The binder covers a surface made of helices and neighbouring strands, where hydrophobic side chains lie beside charged ones. This surface belongs to the target, a ribosomal protein/NADH dehydrogenase domain-containing protein from Saccharomycetales, and the binder is a nanobody (VHH).

Target sequence: MSKYVLPKAVKEIRFHLSQVAEASTPLRNFLVSSYPTLHKNNPALPILIREAQSAKPTVFVRFEKGVEVKKDLNGLDKSQIEGELKNLLGI

Starting nanobody: QWQLVESGGGLVQAGGSLRLSCTASGFTVSDYNMGWYRQTAGNEREWVAFIISDDLILYADSVKGRFTISRDNAKNTVYLQMNSLKPEDTAVYYCAARSADSPPTSWGQGTPVTVSS

Predicted structure:
């Protein structure tokens, strides 16, 4: 059974993080390890990654009918980030 | 206007190496998420690599450790260094550009790579 098979209601995932701040290192590491599976199992789903010097590590998930939820990932380690993301995605 | 031109493909024996190039015109490669995809006959395009920034580079599991994506901003060019090539790497390789803010994806015509056993 493949990891990260997402509900059809999920329409977009967006990650914001800093290329320089240490607070974004856990999210950067999560993306390096998990983006391949996310993309492979959901090839039509836009997964957007934005880096900015002052960005805090954050994930946004957009659903059907324009519903969007946001989660601040600051202070979380890699496994906590995975857990929060699964919570937001309903998986 | 917006153009991506891939080059460097060819025939190579298993275990060999190739370097693919993708030169952009009409936009600056450092402003976009640049990447490589590949496609075999009868299949959908498979993502290979993205370079988001010099410190955030993403690889598909099937190429990790063997392929390296890089860019030369002065030449407005993205590279894919392919080492330890396997027959399974045989495909047409496409360069792609995607903004972090969801503009249209731009594709090149592709460069064919054949890896013989």
């Amino acid at each position: 059974m493949s990891k990260y098979v997402l509900p059809k209601a999920v329409k977009e995932i967006r990650f914001h993080l800093s290329q320089v701040a240490e607070a974004s290192t856990p999210l950067r590491n999560f993306l390096v390890s998990s983006y391949p599976t996310l993309h492979k199992n959901n090839p039509a789903l836009p997964i957007l990654i934005r880096e900015a010097q002052s960005a805090k590590p954050t994930v946004f998930v957009r659903f059907e009918k324009g519903v969007e939820v946001k989660k601040d990932l600051n202070g979380l380690d890699k496994s906590q980030i995975e857990g929060e993301l699964k919570n937001l995605l309903g998986i | 206007q917006w153009q991506l031109v891939e080059s460097g493909g060819g025939l190579v024996q298993a275990g060999g190496s190739l370097r693919l190039s993708c030169t952009a015109s009409g936009f600056t490669v450092s402003d976009y998420n640049m990447g490589w995809y590949r496609q075999t006959a009868g299949n959908e395009r498979e993502w290979v690599a993205f370079i988001i920034s010099d410190d955030l580079i993403l690889y598909a599991d099937s190429v990790k450790g063997r392929f390296t994506i890089s860019r030369d901003n002065a030449k407005n060019t993205v590279y894919l260094q392919m080492n330890s090539l396997k027959p399974e790497d045989t495909a047409v390789y496409y360069c792609a550009a995607r903004s972090a803010d969801s503009p249209p994806t731009s594709w090149g015509q592709g460069t064919p790579v054949t890896v013989s056993s």

Numbering is sequential along each chain rather than by an antibody scheme. At the start, the binder's framework residue Trp47 and CDR2 residues Phe50 and Leu58 gather around target Tyr35. Other CDR2 residues meet target Ile49 and Glu51, while CDR3 meets target Ile47 and Arg50.

All structures and binding effects here are computed, and experiments would be needed to confirm them. Each variant carries one substitution in the binder and is compared with the reference, the best design up to that point.

## Variant 1: Leu58→Ile

Problem: Leu58 in CDR2 rests against target Val32 and Tyr35. What does Leu58→Ile do?

Solution: Predicted affinity falls sharply, and Leu58 stays. No reliable bound structure emerges. Isoleucine matches leucine in size but branches nearer the backbone, which suggests that this helical surface is sensitive to shape.

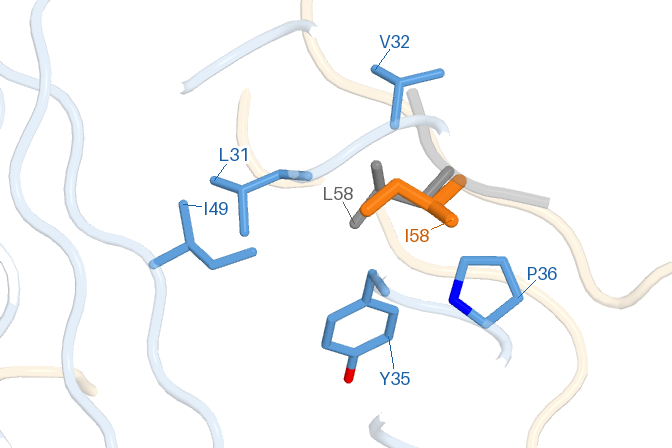
Leu58→Ile, with the old side chain in gray, the new one in orange, and target residues including Val32 and Tyr35 in blue. Throughout, dashed lines are the polar contacts of just the one model drawn; the text follows the consensus of the predictions, so the two can differ.

## Variant 2: Ala100→Asp

Problem: Ala100 in CDR3 lies against target Arg50. How does Ala100→Asp fare?

Solution: The variant is expected to be a much weaker binder, and its position on the target is uncertain. Binder Asp101 already forms a salt bridge with that arginine, so a second carboxylate may crowd and repel the first.

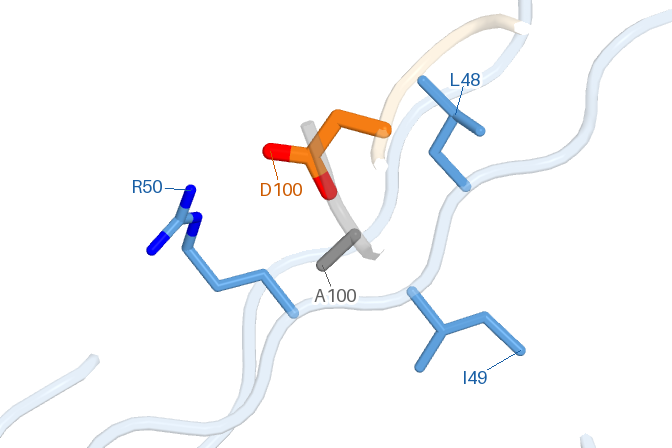
Ala100→Asp overlaid on the earlier pose, near target Leu48, Ile49 and Arg50.

## Variant 3: Leu56→Tyr

Problem: Leu56 in CDR2 contacts target Glu51. What follows from Leu56→Tyr?

Solution: The predicted effect is strongly negative, with no dependable model of the complex. Tyrosine's hydroxyl may be pushed toward nonpolar target atoms, where it would lack room or a hydrogen-bond partner.

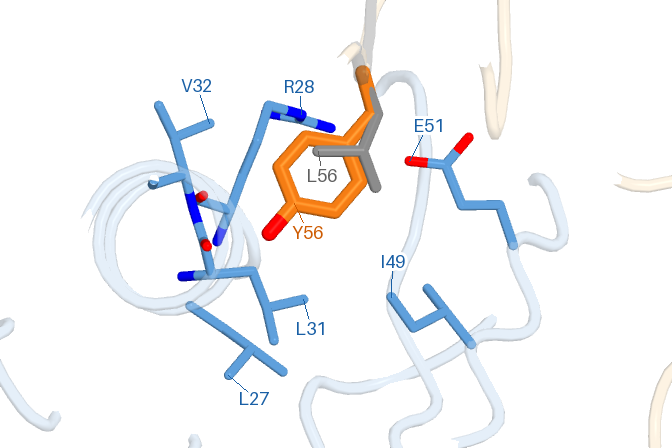
Leu56→Tyr overlaid on the earlier pose, near target Arg28, Leu31, Val32 and Glu51.

## Variant 4: Leu58→Phe

Problem: Leu58→Phe puts an aromatic ring where leucine meets target Val32 and Tyr35. What is the result?

Solution: Predicted affinity is lower, though the loss is smaller than with isoleucine. The new contacts are uncertain. Phenylalanine preserves the hydrophobic character but may be too bulky for the space.

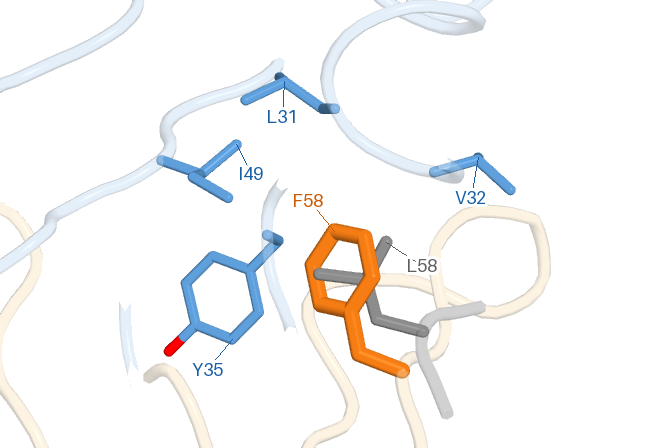
Leu58→Phe beside target Leu31, Val32, Tyr35 and Ile49.

## Variant 5: Ala100→Leu

Problem: What happens when Ala100→Leu enlarges the CDR3 side chain touching target Arg50?

Solution: Predicted affinity falls, and the binder cannot be placed with confidence. Alanine's methyl group probably allows a close approach to the strand that a longer side chain hinders.

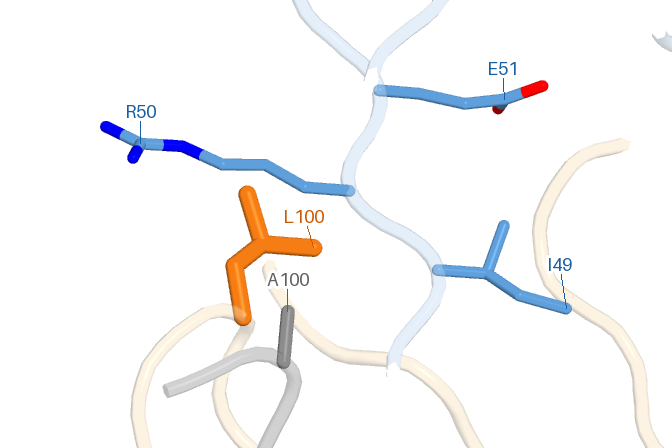
Leu100 replacing binder Ala100, beside target Ile49, Arg50 and Glu51.

## Variant 6: Leu56→Val

Problem: Leu56→Val shortens the CDR2 side chain lying against target Glu51. How does the design respond?

Solution: Predicted affinity is far lower, so Leu56 remains. The bound arrangement is unresolved, but valine plausibly has too little reach to cover the surface beneath this position.

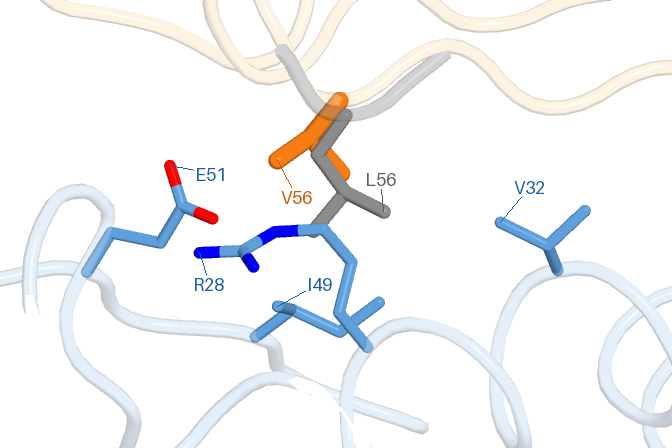
Leu56→Val overlaid on the earlier pose, near target Arg28, Val32, Ile49 and Glu51.

## Variant 7: Pro104→Asp

Problem: Pro104 in CDR3 makes no lasting contact with the target. What does Pro104→Asp do?

Solution: Predicted affinity rises, and this variant becomes the reference. Asp104 also has no consistent partner on the target, so contacts do not explain the gain. Replacing the rigid proline might let the loop settle differently.

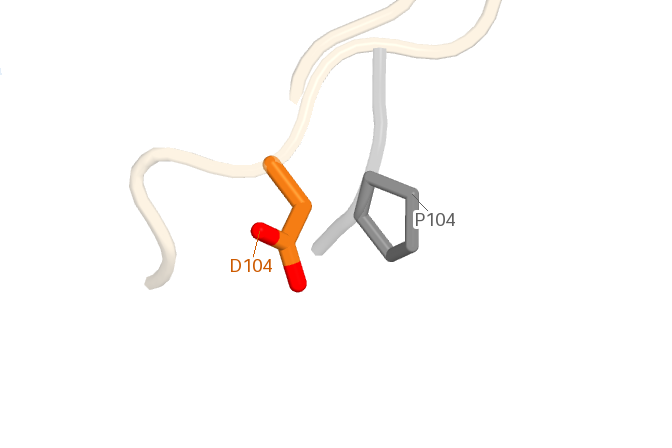
Pro104→Asp, with no target residue near enough to be drawn.

## Variant 8: Ala100→Ile

Problem: Ala100 still sits against target Arg50 in the new reference. How does Ala100→Ile compare?

Solution: The predicted effect is negative, and alanine is retained. Ile100 keeps the contact with the arginine but finds no further partner. Aspartate, leucine and isoleucine all trail alanine, which suggests a preference for a small side chain.

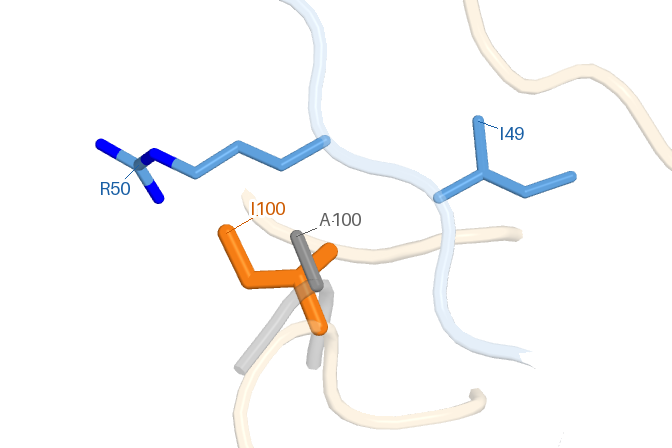
Ala100→Ile beside target Ile49 and Arg50.

## Variant 9: Leu58→Gln

Problem: What comes of Leu58→Gln, which brings an amide to leucine's place against target Val32 and Tyr35?

Solution: This is expected to be a far weaker binder, and no trustworthy pose is found. Burying an amide against valine and an aromatic ring would probably cost hydrogen bonds to water without replacing them.

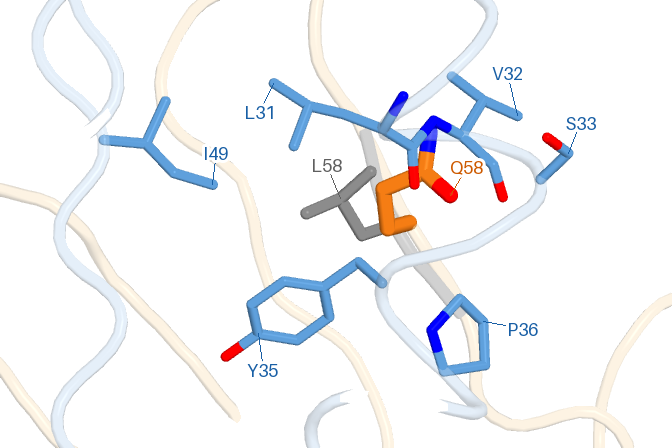
Leu58→Gln overlaid on the earlier pose, near target Val32, Tyr35 and Pro36.

## Variant 10: Ser53→Tyr

Problem: Ser53 in CDR2 forms a hydrogen bond with target Glu51. What is the effect of Ser53→Tyr?

Solution: Predicted affinity falls steeply, and Ser53 stays. The variant's contacts cannot be established. Both residues carry a hydroxyl, but tyrosine holds it much farther from the backbone and probably overshoots the glutamate.

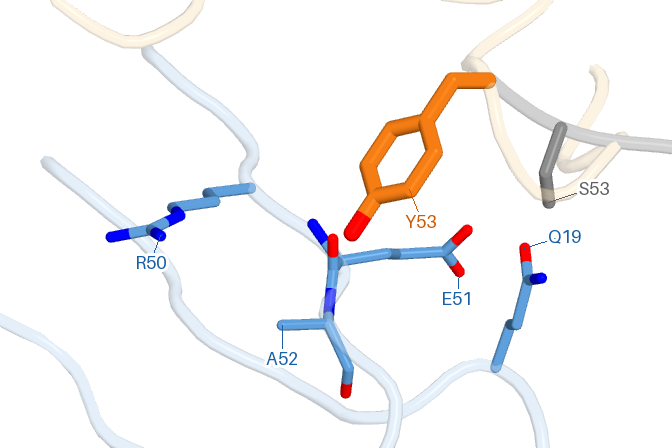
Ser53→Tyr overlaid on the earlier pose, near target Gln19, Arg50, Glu51 and Ala52.

## Variant 11: Leu56→Lys

Problem: Leu56→Lys places a positive charge where leucine touches target Glu51. How does it fare?

Solution: The predicted effect is large and negative. There is no reliable pose to show a salt bridge. The surroundings may be too hydrophobic for a charged group, despite the nearby glutamate.

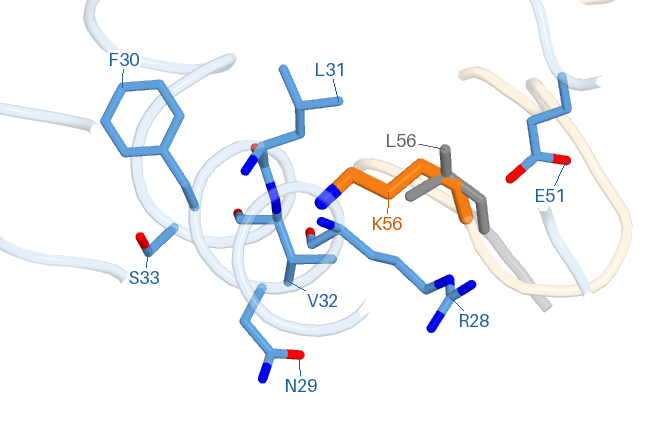
Leu56→Lys overlaid on the earlier pose, near target Arg28, Leu31, Val32 and Glu51.

## Variant 12: Arg98→Ile

Problem: Arg98 in CDR3 hydrogen-bonds to the backbone of target Ile47 in the starting design, but only grazes Ile47 and Leu48 in the reference. What does Arg98→Ile do?

Solution: Predicted affinity is essentially unchanged, and the reference keeps Arg98. Ile98 makes no persistent target contact, which suggests that the arginine's light touch contributes little.

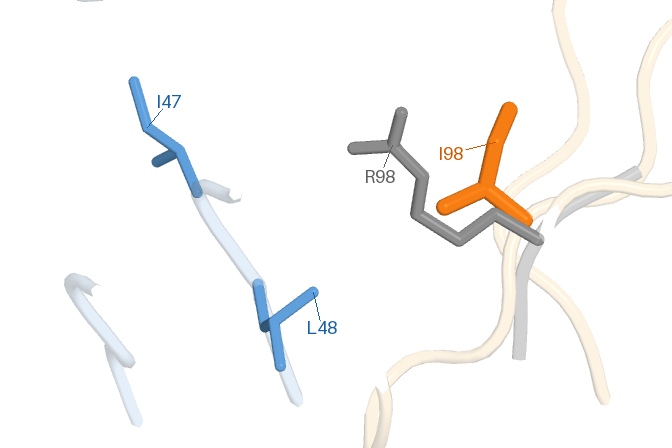
Arg98→Ile near target Ile47 and Leu48.

## Variant 13: Leu56→Phe

Problem: What follows when Leu56→Phe replaces the CDR2 leucine resting on target Glu51?

Solution: The variant is expected to be a stronger binder and becomes the reference, carrying Asp104 with it. Phe56 keeps the contact with target Glu51 and adds Leu17 and Ile49 on the strands and Arg28, Leu31 and Val32 on the helix. The ring appears to fill a largely hydrophobic pocket that leucine does not fully reach.

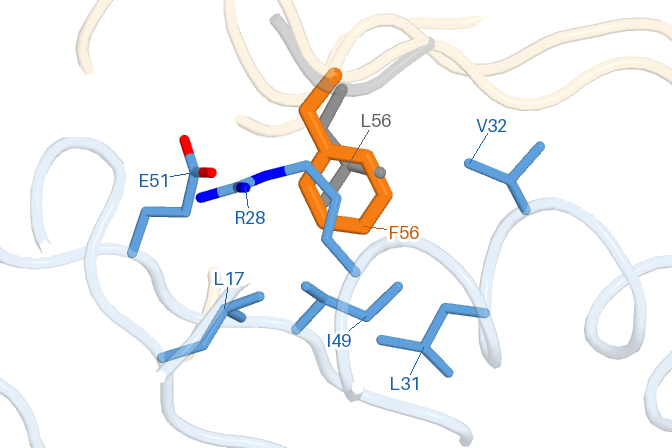
Leu56→Phe among target Leu17, Arg28, Leu31, Val32, Ile49 and Glu51.

## Variant 14: Phe56→Tyr

Problem: Phe56 lies between the target's helix and strands, touching Leu31 and Ile49 among others. How does Phe56→Tyr compare?

Solution: Predicted affinity is much lower, and the pose becomes uncertain. The only addition is a hydroxyl at the ring's tip, so the pocket probably cannot accommodate its length or polarity, in line with the earlier tyrosine result.

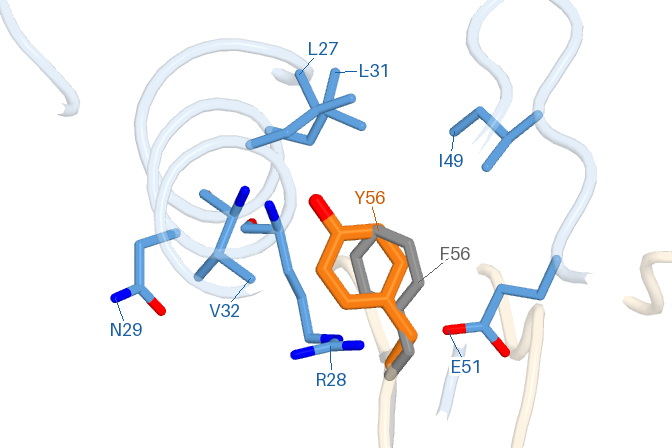
Phe56→Tyr overlaid on the earlier pose, near target Leu27, Arg28, Leu31 and Val32.

## Variant 15: Phe56→Glu

Problem: The ring of Phe56 contacts target Arg28, Glu51 and several nonpolar residues. What does Phe56→Glu bring?

Solution: Predicted affinity falls a long way, with no credible bound structure. Any attraction to target Arg28 is probably outweighed by burial of the charge, repulsion from target Glu51 and loss of the ring.

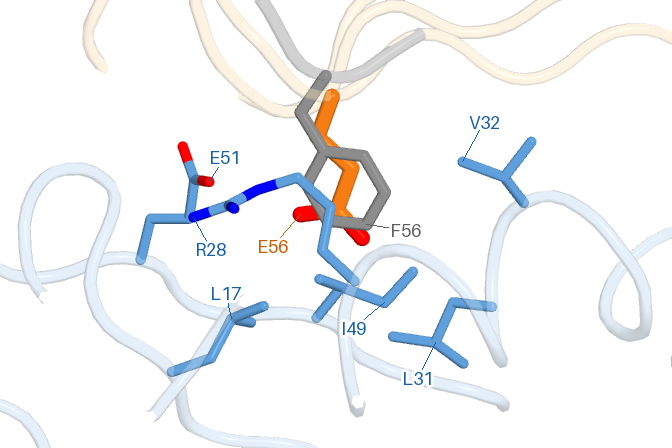
Phe56→Glu overlaid on the earlier pose, near target Leu17, Arg28, Ile49 and Glu51.

## Variant 16: Asp55→Arg

Problem: Asp55 in CDR2 just brushes target Arg28. What happens when Asp55→Arg reverses its charge?

Solution: The predicted effect is positive, and Arg55 joins Phe56 and Asp104 in the reference. It makes only faint contact with target Gln19 and Arg28, too little to explain the gain. One possibility is that a positive charge better suits a loop that also carries binder Asp54 and lies near target Glu51.

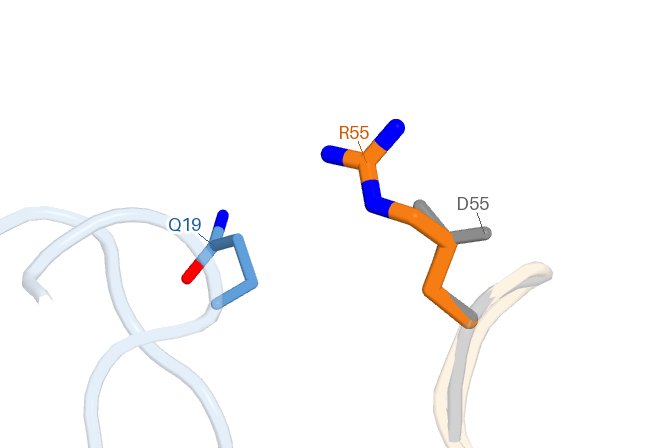
Asp55→Arg beside target Gln19.

## Variant 17: Arg55→Leu

Problem: Arg55 lightly touches target Gln19 and Arg28. What is the effect of Arg55→Leu?

Solution: Predicted affinity is lower, so arginine stays. Leu55 retains only a glancing contact with target Arg28. This position at the rim is probably exposed to water, where a hydrophobic side chain has little to gain.

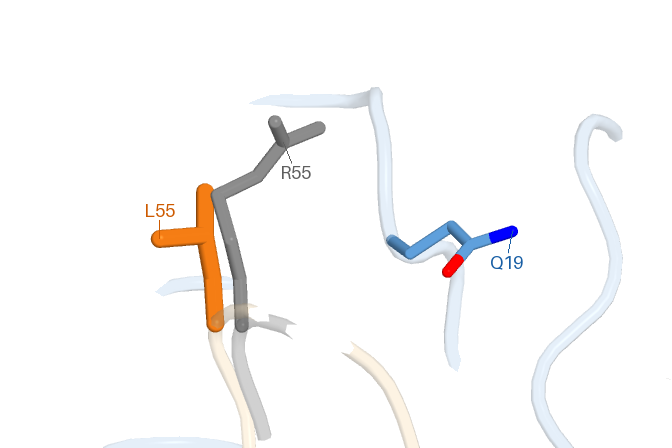
Arg55→Leu beside target Gln19.

## Variant 18: Phe56→Gln

Problem: Phe56→Gln puts a neutral amide where the ring meets target Leu17, Leu31, Val32 and their neighbours. How does the design respond?

Solution: It is expected to be a much weaker binder, and its placement is unreliable. Since uncharged glutamine also does poorly, the pocket seems to need nonpolar bulk as well as an absence of charge.

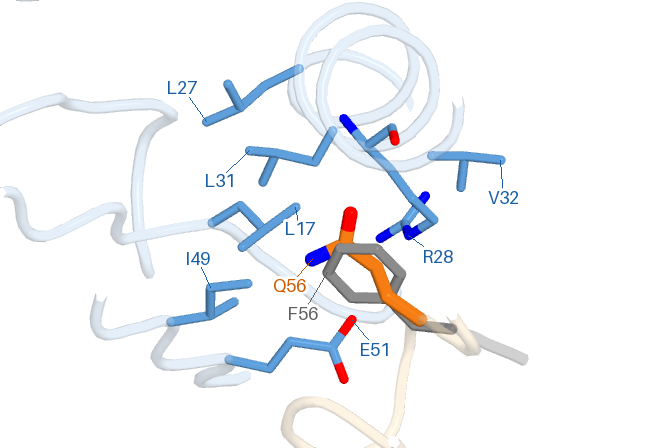
Phe56→Gln overlaid on the earlier pose, near target Leu17, Leu31, Val32 and Ile49.

## Variant 19: Arg55→Trp

Problem: What does Arg55→Trp do where the arginine skims target Gln19 and Arg28?

Solution: Predicted affinity falls sharply, and Arg55 is kept. No dependable pose results. The broad, rigid indole may be unable to turn aside as arginine can, disturbing the fit of neighbouring Phe56.

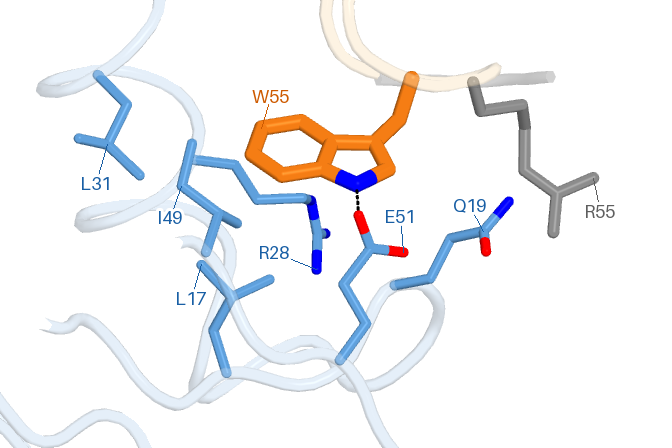
Arg55→Trp near target Leu17, Gln19, Arg28 and Glu51.

## The resulting design

The best design overall combines Asp55→Arg, Leu56→Phe and Pro104→Asp. Its predicted affinity is far higher than that of the starting nanobody, and its interface is modelled with confidence.

Final nanobody: QWQLVESGGGLVQAGGSLRLSCTASGFTVSDYNMGWYRQTAGNEREWVAFIISDRFILYADSVKGRFTISRDNAKNTVYLQMNSLKPEDTAVYYCAARSADSPDTSWGQGTPVTVSS

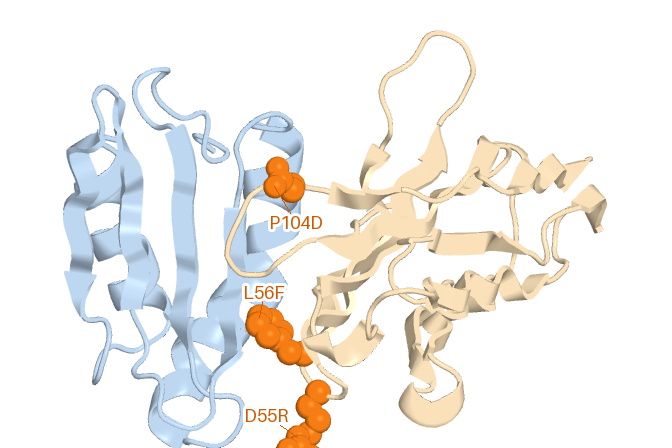
The whole final complex, with the target pale blue, the binder pale orange, and the substituted side chains Arg55, Phe56 and Asp104 as orange spheres.

## What this target wants from a binder

The predictions favor closely fitted hydrophobic side chains in CDR2: phenylalanine at binder position 56, between the target's helix and strands, and leucine at 58, against target Val32 and Tyr35. Binder Trp47, Phe50 and Ile52 extend this patch, and Pro103 rests on target Pro46, though no variant tests these four.

Along the strand, the predictions favor small residues, with binder Ser53 hydrogen-bonding to target Glu51 and Ala100 lying against target Arg50. The final model also has a salt bridge from binder Asp101 to that arginine and a hydrogen bond from Asn33 in CDR1 to the backbone of target Ile49, both untested. Arginine at binder position 55 and aspartate at 104 are favored for reasons the contacts leave open, while position 98 accepts arginine and isoleucine about equally.

For high predicted affinity, the binder should avoid short, polar or charged side chains at 56, including even tyrosine. It should also avoid altered branching, a ring or an amide at 58, larger residues at 53 and 100, and leucine or especially tryptophan at 55.